Side chains at the interface of a minibinder and a Sel1 repeat protein

The target is a bacterial Sel1 repeat family protein, or possibly one domain of it. Its binding site spans helices bearing histidines, aromatic rings and arginines, along with loops that carry acidic side chains.

Target sequence: MLSEGMTLDAFLESLSASEPPALPPPLRALWFDAKGDWNAAHKCVDDKADPESMWVHAYLHRREGDLSNAAYWYRRAQREPYKGALEDEWREIAGALLSQAAP

The starting design is an 84-residue minibinder: SPPPGSFPHRLQLLRRDYERAARAAGDDPEARAMAEKLRRRVVGLGDIQRYKERQGLPYSEDDAAELRQGEQALRDLLDYLAAQ

The binder meets the site with its second and third helices. Helix 2 runs past target His42, His57 and the loop from Asp46 to Ala49, while helix 3 faces target Ser68, Tyr72, Arg75 and Arg76. All structures and binding outcomes here are computed, and none is measured. Each mutant is made from, and compared with, the best design so far, called the parent.

The first mutant, D47H/Y51I, is predicted to diminish binding. In the parent's helix 2, Asp47 hydrogen bonds to target His42, His57 and His61, and Tyr51 rests against target Ala49, Met54 and Trp73. The mutant cannot be placed reliably on the target. Histidine lacks the carboxylate and isoleucine lacks the broad ring, so either loss could be responsible.

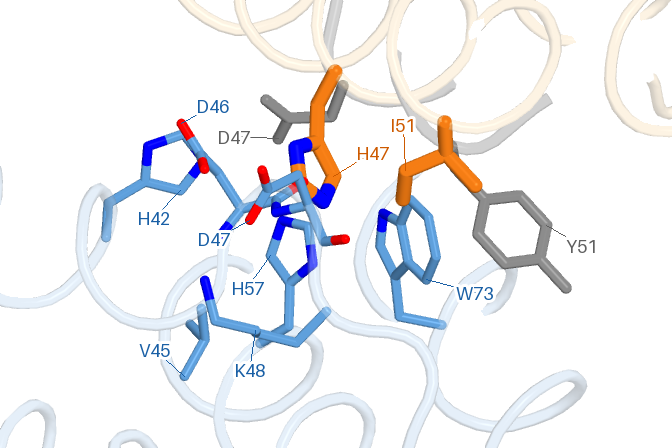
D47H/Y51I overlaid on the parent's pose, with old side chains in gray, new ones in orange and target residues, including His42, His57 and Trp73, in blue. Only one of the repeated predictions is pictured each time, with dashes for its possible hydrogen bonds; the discussion ignores those that don't recur across predictions.

With D63Q, in helix 3, predicted affinity falls. Binder Asp63 hydrogen bonds to target Tyr72, and the glutamine version has no dependable bound structure. A neutral amide is generally a weaker acceptor for a tyrosine hydroxyl than a carboxylate, and the extra length may also spoil the geometry.

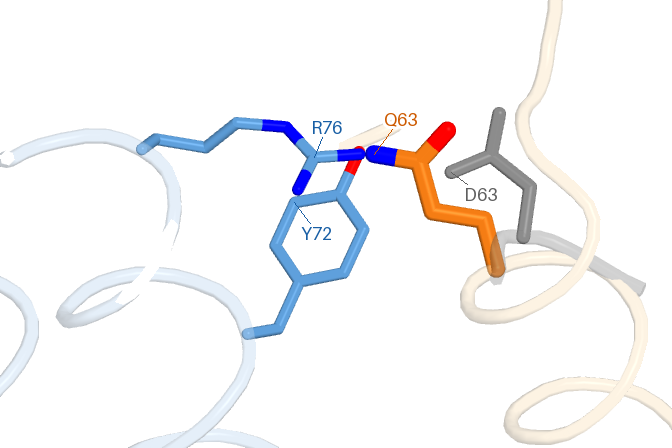
D63Q on the parent's pose, beside target Tyr72 and Arg76.

Q69R, farther along helix 3, is expected to hurt. Binder Gln69 only grazes target Ser68, and the mutant's placement is uncertain. So marginal a contact does not explain the result.

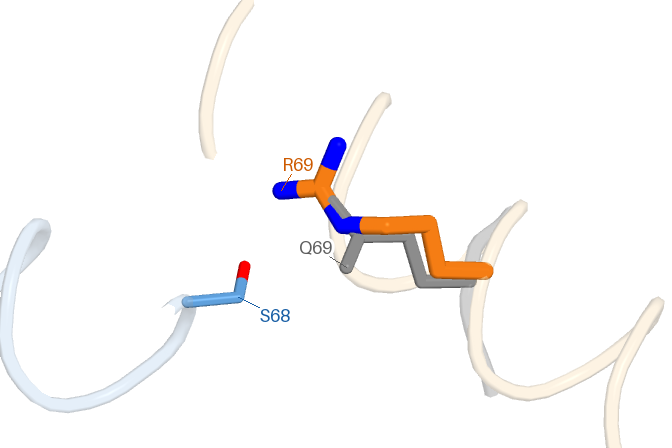
Q69R on the parent's pose, near target Ser68.

Predicted affinity falls for D47P/S60T. Proline removes the group through which binder Asp47 bonds to the target histidines, and it may also distort helix 2, since it has no backbone amide hydrogen. Binder Ser60 lies in a loop without a lasting target contact. Proline is the likelier cause, but the changes come together and yield no trustworthy complex.

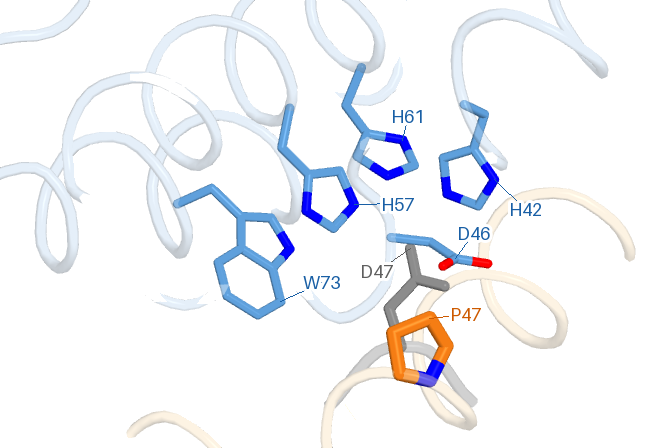
D47P on the parent's pose, facing target His42, His57 and His61.

The pair R40K/E66K is predicted to diminish binding. Binder Arg40, in helix 2, lies against target Glu64 and hydrogen bonds to its backbone, while binder Glu66, in helix 3, hydrogen bonds to target Ser68. Where the lysines would sit is unclear. Lysine offers a less extended set of donors than arginine and cannot accept a bond as glutamate does, so both contacts may suffer.

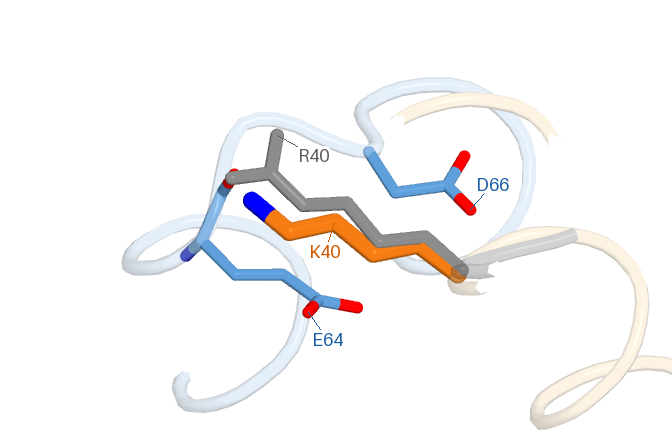
R40K on the parent's pose, with target Glu64 and Asp66.

R39F/D47E, both in helix 2, is expected to hurt. Binder Arg39 hardly reaches target Glu64, whereas binder Asp47 is held among the histidines. Glutamate keeps the charge but adds a methylene, which may carry it past its partners. With no reliable pose and a new phenylalanine also present, this remains an inference.

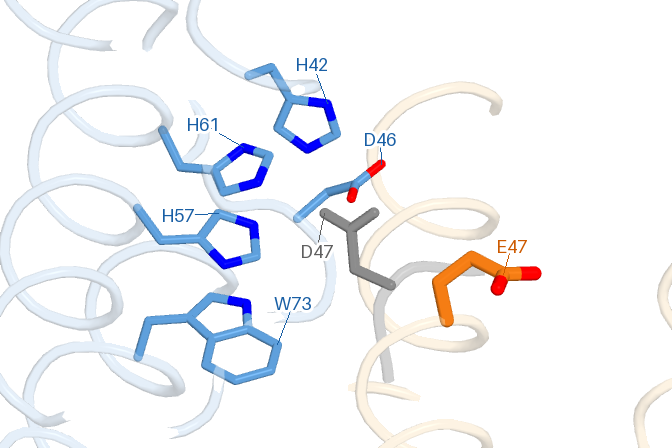
D47E on the parent's pose, among target His42, His57 and His61.

For H9F/Q55R, predicted affinity falls. Binder His9, in helix 1, makes no consistent contact, and Gln55, in helix 2, leans on target Ala49. The mutant settles into no clear binding mode. A long, charged arginine may fit poorly there, or phenylalanine may disturb the binder itself.

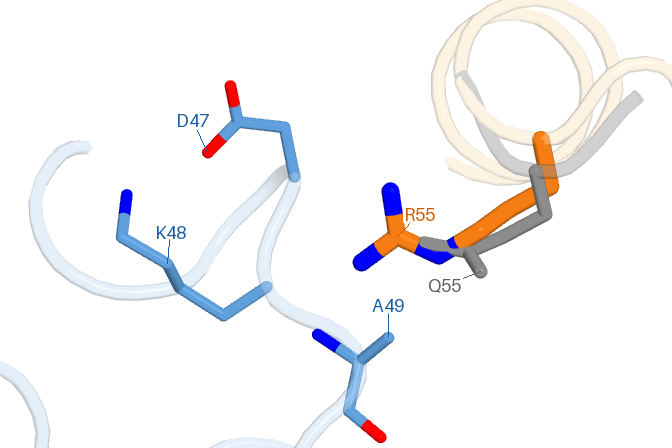
Q55R beside target Asp47, Lys48 and Ala49.

V43R, in helix 2, is predicted to boost binding. The short valine only brushes target His42, but arginine reaches far enough to lie against target Trp38 and form a salt bridge with Glu64. Its flat, positive guanidinium group plausibly suits a spot that offers both an aromatic ring and a carboxylate. This mutant becomes the parent.

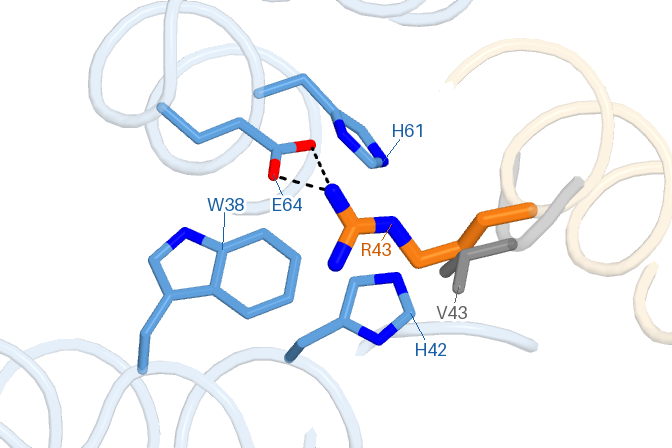
V43R with target Trp38, His42, His61 and Glu64.

With Q55W, predicted affinity falls sharply. The parent's Gln55 sits against target Ala49, and no convincing complex emerges with tryptophan in its place. Limited room beside this target loop would account for the result, and would also fit the earlier mutant carrying arginine here.

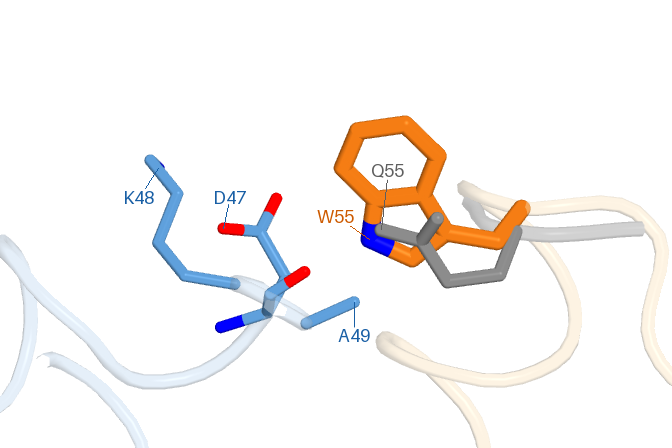
Q55W on the parent's pose, next to target Asp47, Lys48 and Ala49.

P3E/Q49A is expected to hurt. Neither binder position, 3 in a loop or 49 in helix 2, holds a steady target contact before or after. Elsewhere, binder Asp62 loses its salt bridge to target Arg76. The effect may be indirect, but the contacts do not show how it arises.

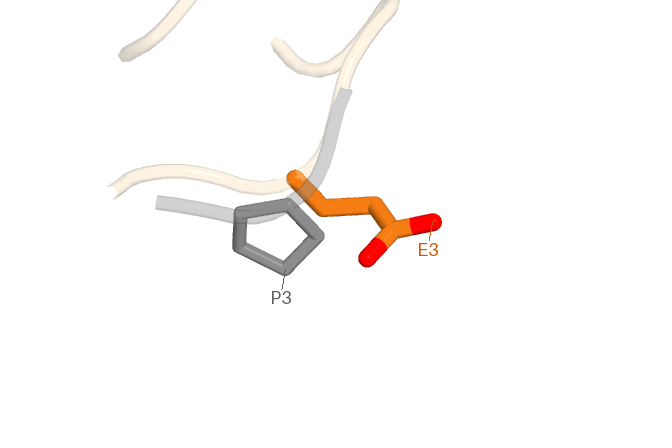
P3E, with no target residue near enough to draw.

Predicted affinity rises with D62E/Q69R, both in helix 3. Binder Glu62 keeps the salt bridges that aspartate makes with target Arg75 and Arg76, and adds packing against Tyr72. Binder Arg69 has no stable contact, where glutamine skims target Ser68. Since Q69R alone is unfavorable in an earlier parent, the longer acid is a plausible explanation, though it is never tested separately. Both changes are carried forward.

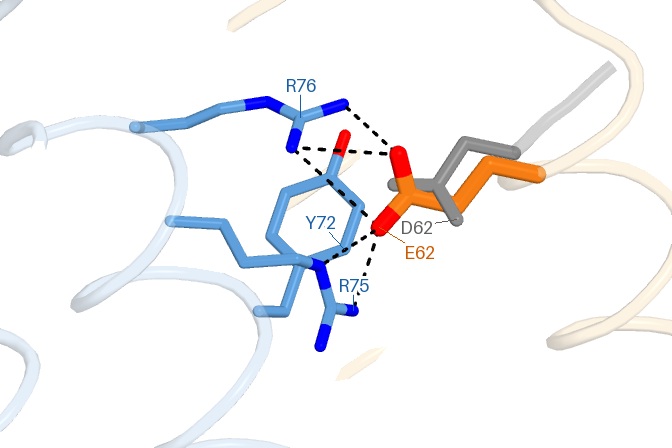
D62E with target Tyr72, Arg75 and Arg76.

D47G/R54K is predicted to diminish binding greatly. Glycine leaves no side chain for the target histidines and tends to loosen a helix. Binder Arg54, also in helix 2, packs and forms a salt bridge with the target's own Asp47. Lysine could in principle keep that charge pair, but the modelled complex is too uncertain to tell.

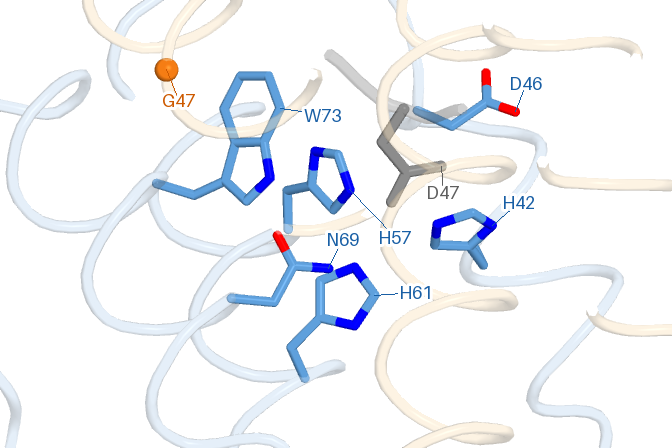
D47G on the parent's pose, opposite target His42, His57 and His61.

R43V/D47E is expected to hurt badly. It removes the binder arginine that engages target Trp38 and Glu64, and lengthens the acid facing the histidines. No reliable pose results. Valine is already the less favored residue at binder position 43, and a misplaced carboxylate may add to the cost.

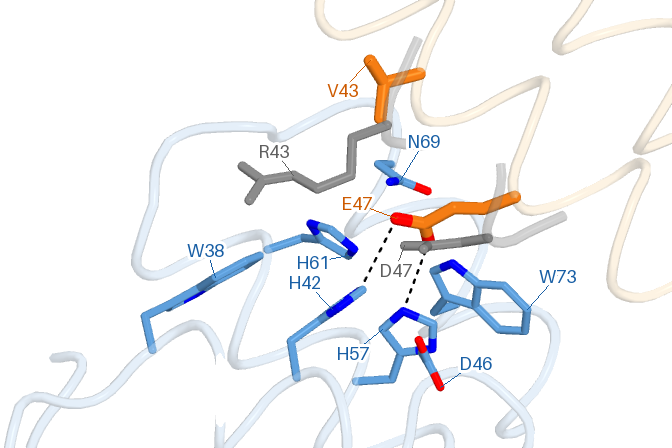
R43V/D47E with target Trp38, His42, His57 and His61.

For R40F/I48V, in helix 2, predicted affinity falls steeply. In this parent, Arg40 bonds to the backbone of target Glu64 and lies against target Asp66, while Ile48 presses on target Tyr72. The new contacts cannot be assigned. The phenylalanine ring donates no hydrogen bond and valine offers less nonpolar surface, so either change could contribute.

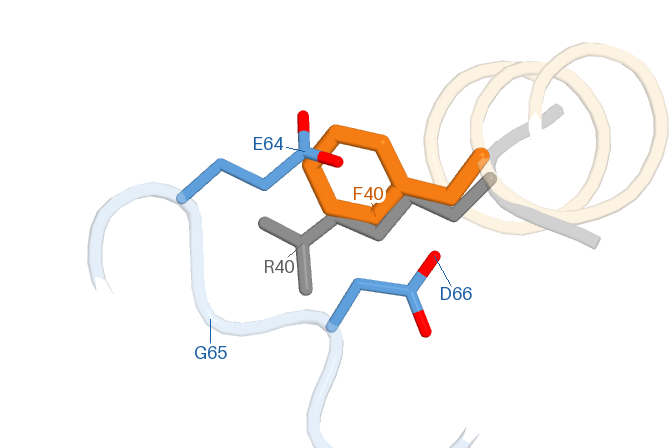
R40F near target Glu64, Gly65 and Asp66.

R41K/S60E is predicted to boost binding greatly. In helix 2, Arg41 scarcely meets target Ser68, whereas Lys41 hydrogen bonds to it, packs against target Asp66 and forms a salt bridge with that aspartate. The compact ammonium group may fit between these partners better than guanidinium does. In the binder loop, Glu60 just reaches target Arg76, where serine has no regular contact, and may add some electrostatic attraction. The two contributions cannot be separated.

The rest of the interface adjusts too. Binder Arg43 gains packing on target His42, as binder Asp63 does on target Tyr72. In exchange, hydrogen bonds are lost from binder Asp47 to target His61 and from binder Gln55 to the backbone of target Asp47, and binder Glu66 comes near the like charge of target Asp66. This mutant becomes the parent.

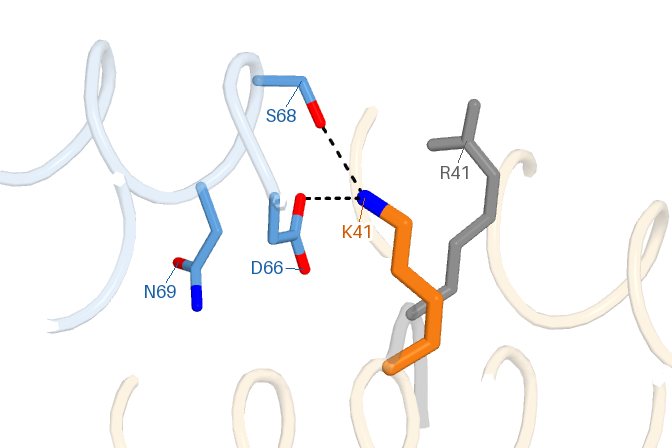
R41K with target Asp66, Ser68 and Asn69.

With K41H/D47N, predicted affinity falls a long way. Binder His41 makes only a hydrogen bond to target Asp66, giving up lysine's salt bridge, packing and bond to Ser68. Binder Asn47 still bonds to target His42 but loses His57. Packing by binder Arg43 on target His42 and by binder Tyr51 on target Arg76 also disappears. These losses apparently outweigh the relief of like-charge contacts and a new salt bridge from binder Glu60 to target Arg76.

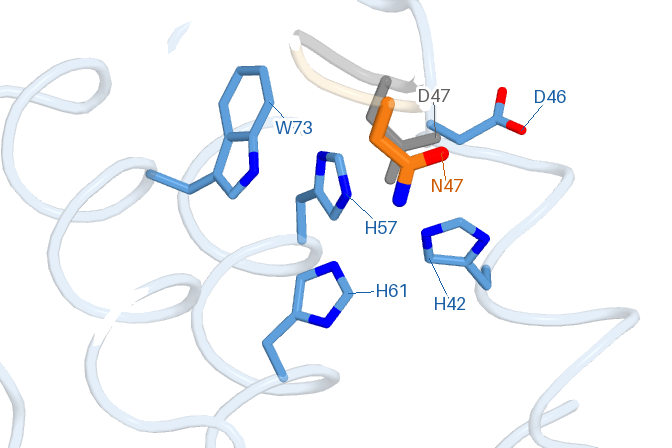
D47N with target His42, Asp46 and His57.

D47Q/E62W is expected to hurt severely. Binder Gln47 merely rests on target His42, without aspartate's hydrogen bonds to His42 and His57. Binder Trp62 still packs against target Tyr72 and Arg75 but cannot form salt bridges with Arg75 and Arg76. Elsewhere, binder Glu60 picks up a bridge to Arg76, while target Asp66 loses both the packing of binder Lys41 and the nearby like charge of binder Glu66. Packing seems a poor substitute for the two carboxylates, and the parent stands.

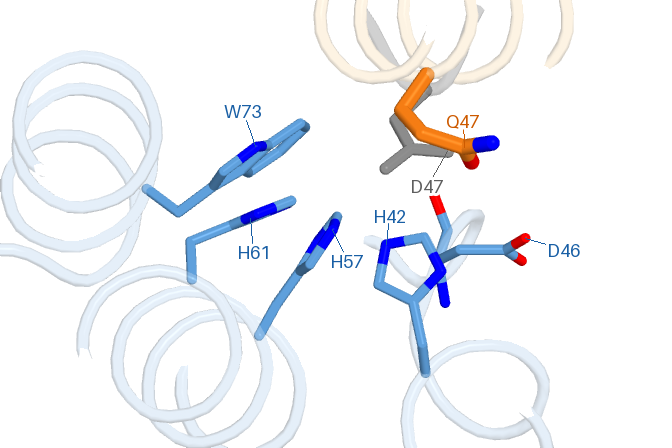
D47Q with target His42, His57 and His61.

The best design overall is the R41K/S60E mutant, which carries R41K/V43R/S60E/D62E/Q69R relative to the start. Its predicted affinity is far higher than the starting design's, and its interface is modelled with confidence.

Final sequence: SPPPGSFPHRLQLLRRDYERAARAAGDDPEARAMAEKLRRKVRGLGDIQRYKERQGLPYEEEDAAELRRGEQALRDLLDYLAAQ

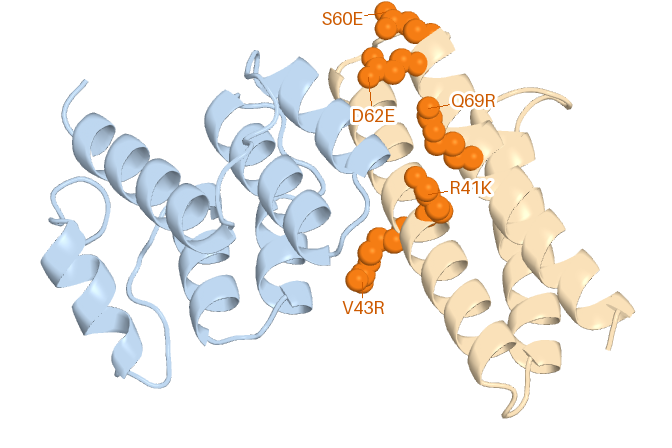
The whole complex, with the target in pale blue, the binder in pale orange and the side chains that differ from the start as orange spheres.

Along binder helix 2, the predictions favor positive side chains that reach the target's acids: Lys41 for Asp66, Arg50 for Asp46 and Arg54 for target Asp47. Arginine is preferred to valine at 43, where it first engages target Trp38 and Glu64 and in the final model lies on His42. Binder position 47 appears to need a short carboxylate for the histidines, despite nearby target Asp46. Every mutant replacing it fares worse, though each also carries a second change. Binder Ile48 and Tyr51 supply nonpolar packing against target Tyr72 and Trp73, respectively.

Along helix 3, the predictions favor acids: Glu62 for target Arg75 and Arg76, Asp63 for Tyr72 and Glu66 for Ser68. They disfavor a bulky residue at binder position 55 and glutamine at 63. On the less direct evidence of paired changes, they also discourage replacing Arg40, shrinking the packing residues, or trading a well-placed charge for a neutral side chain.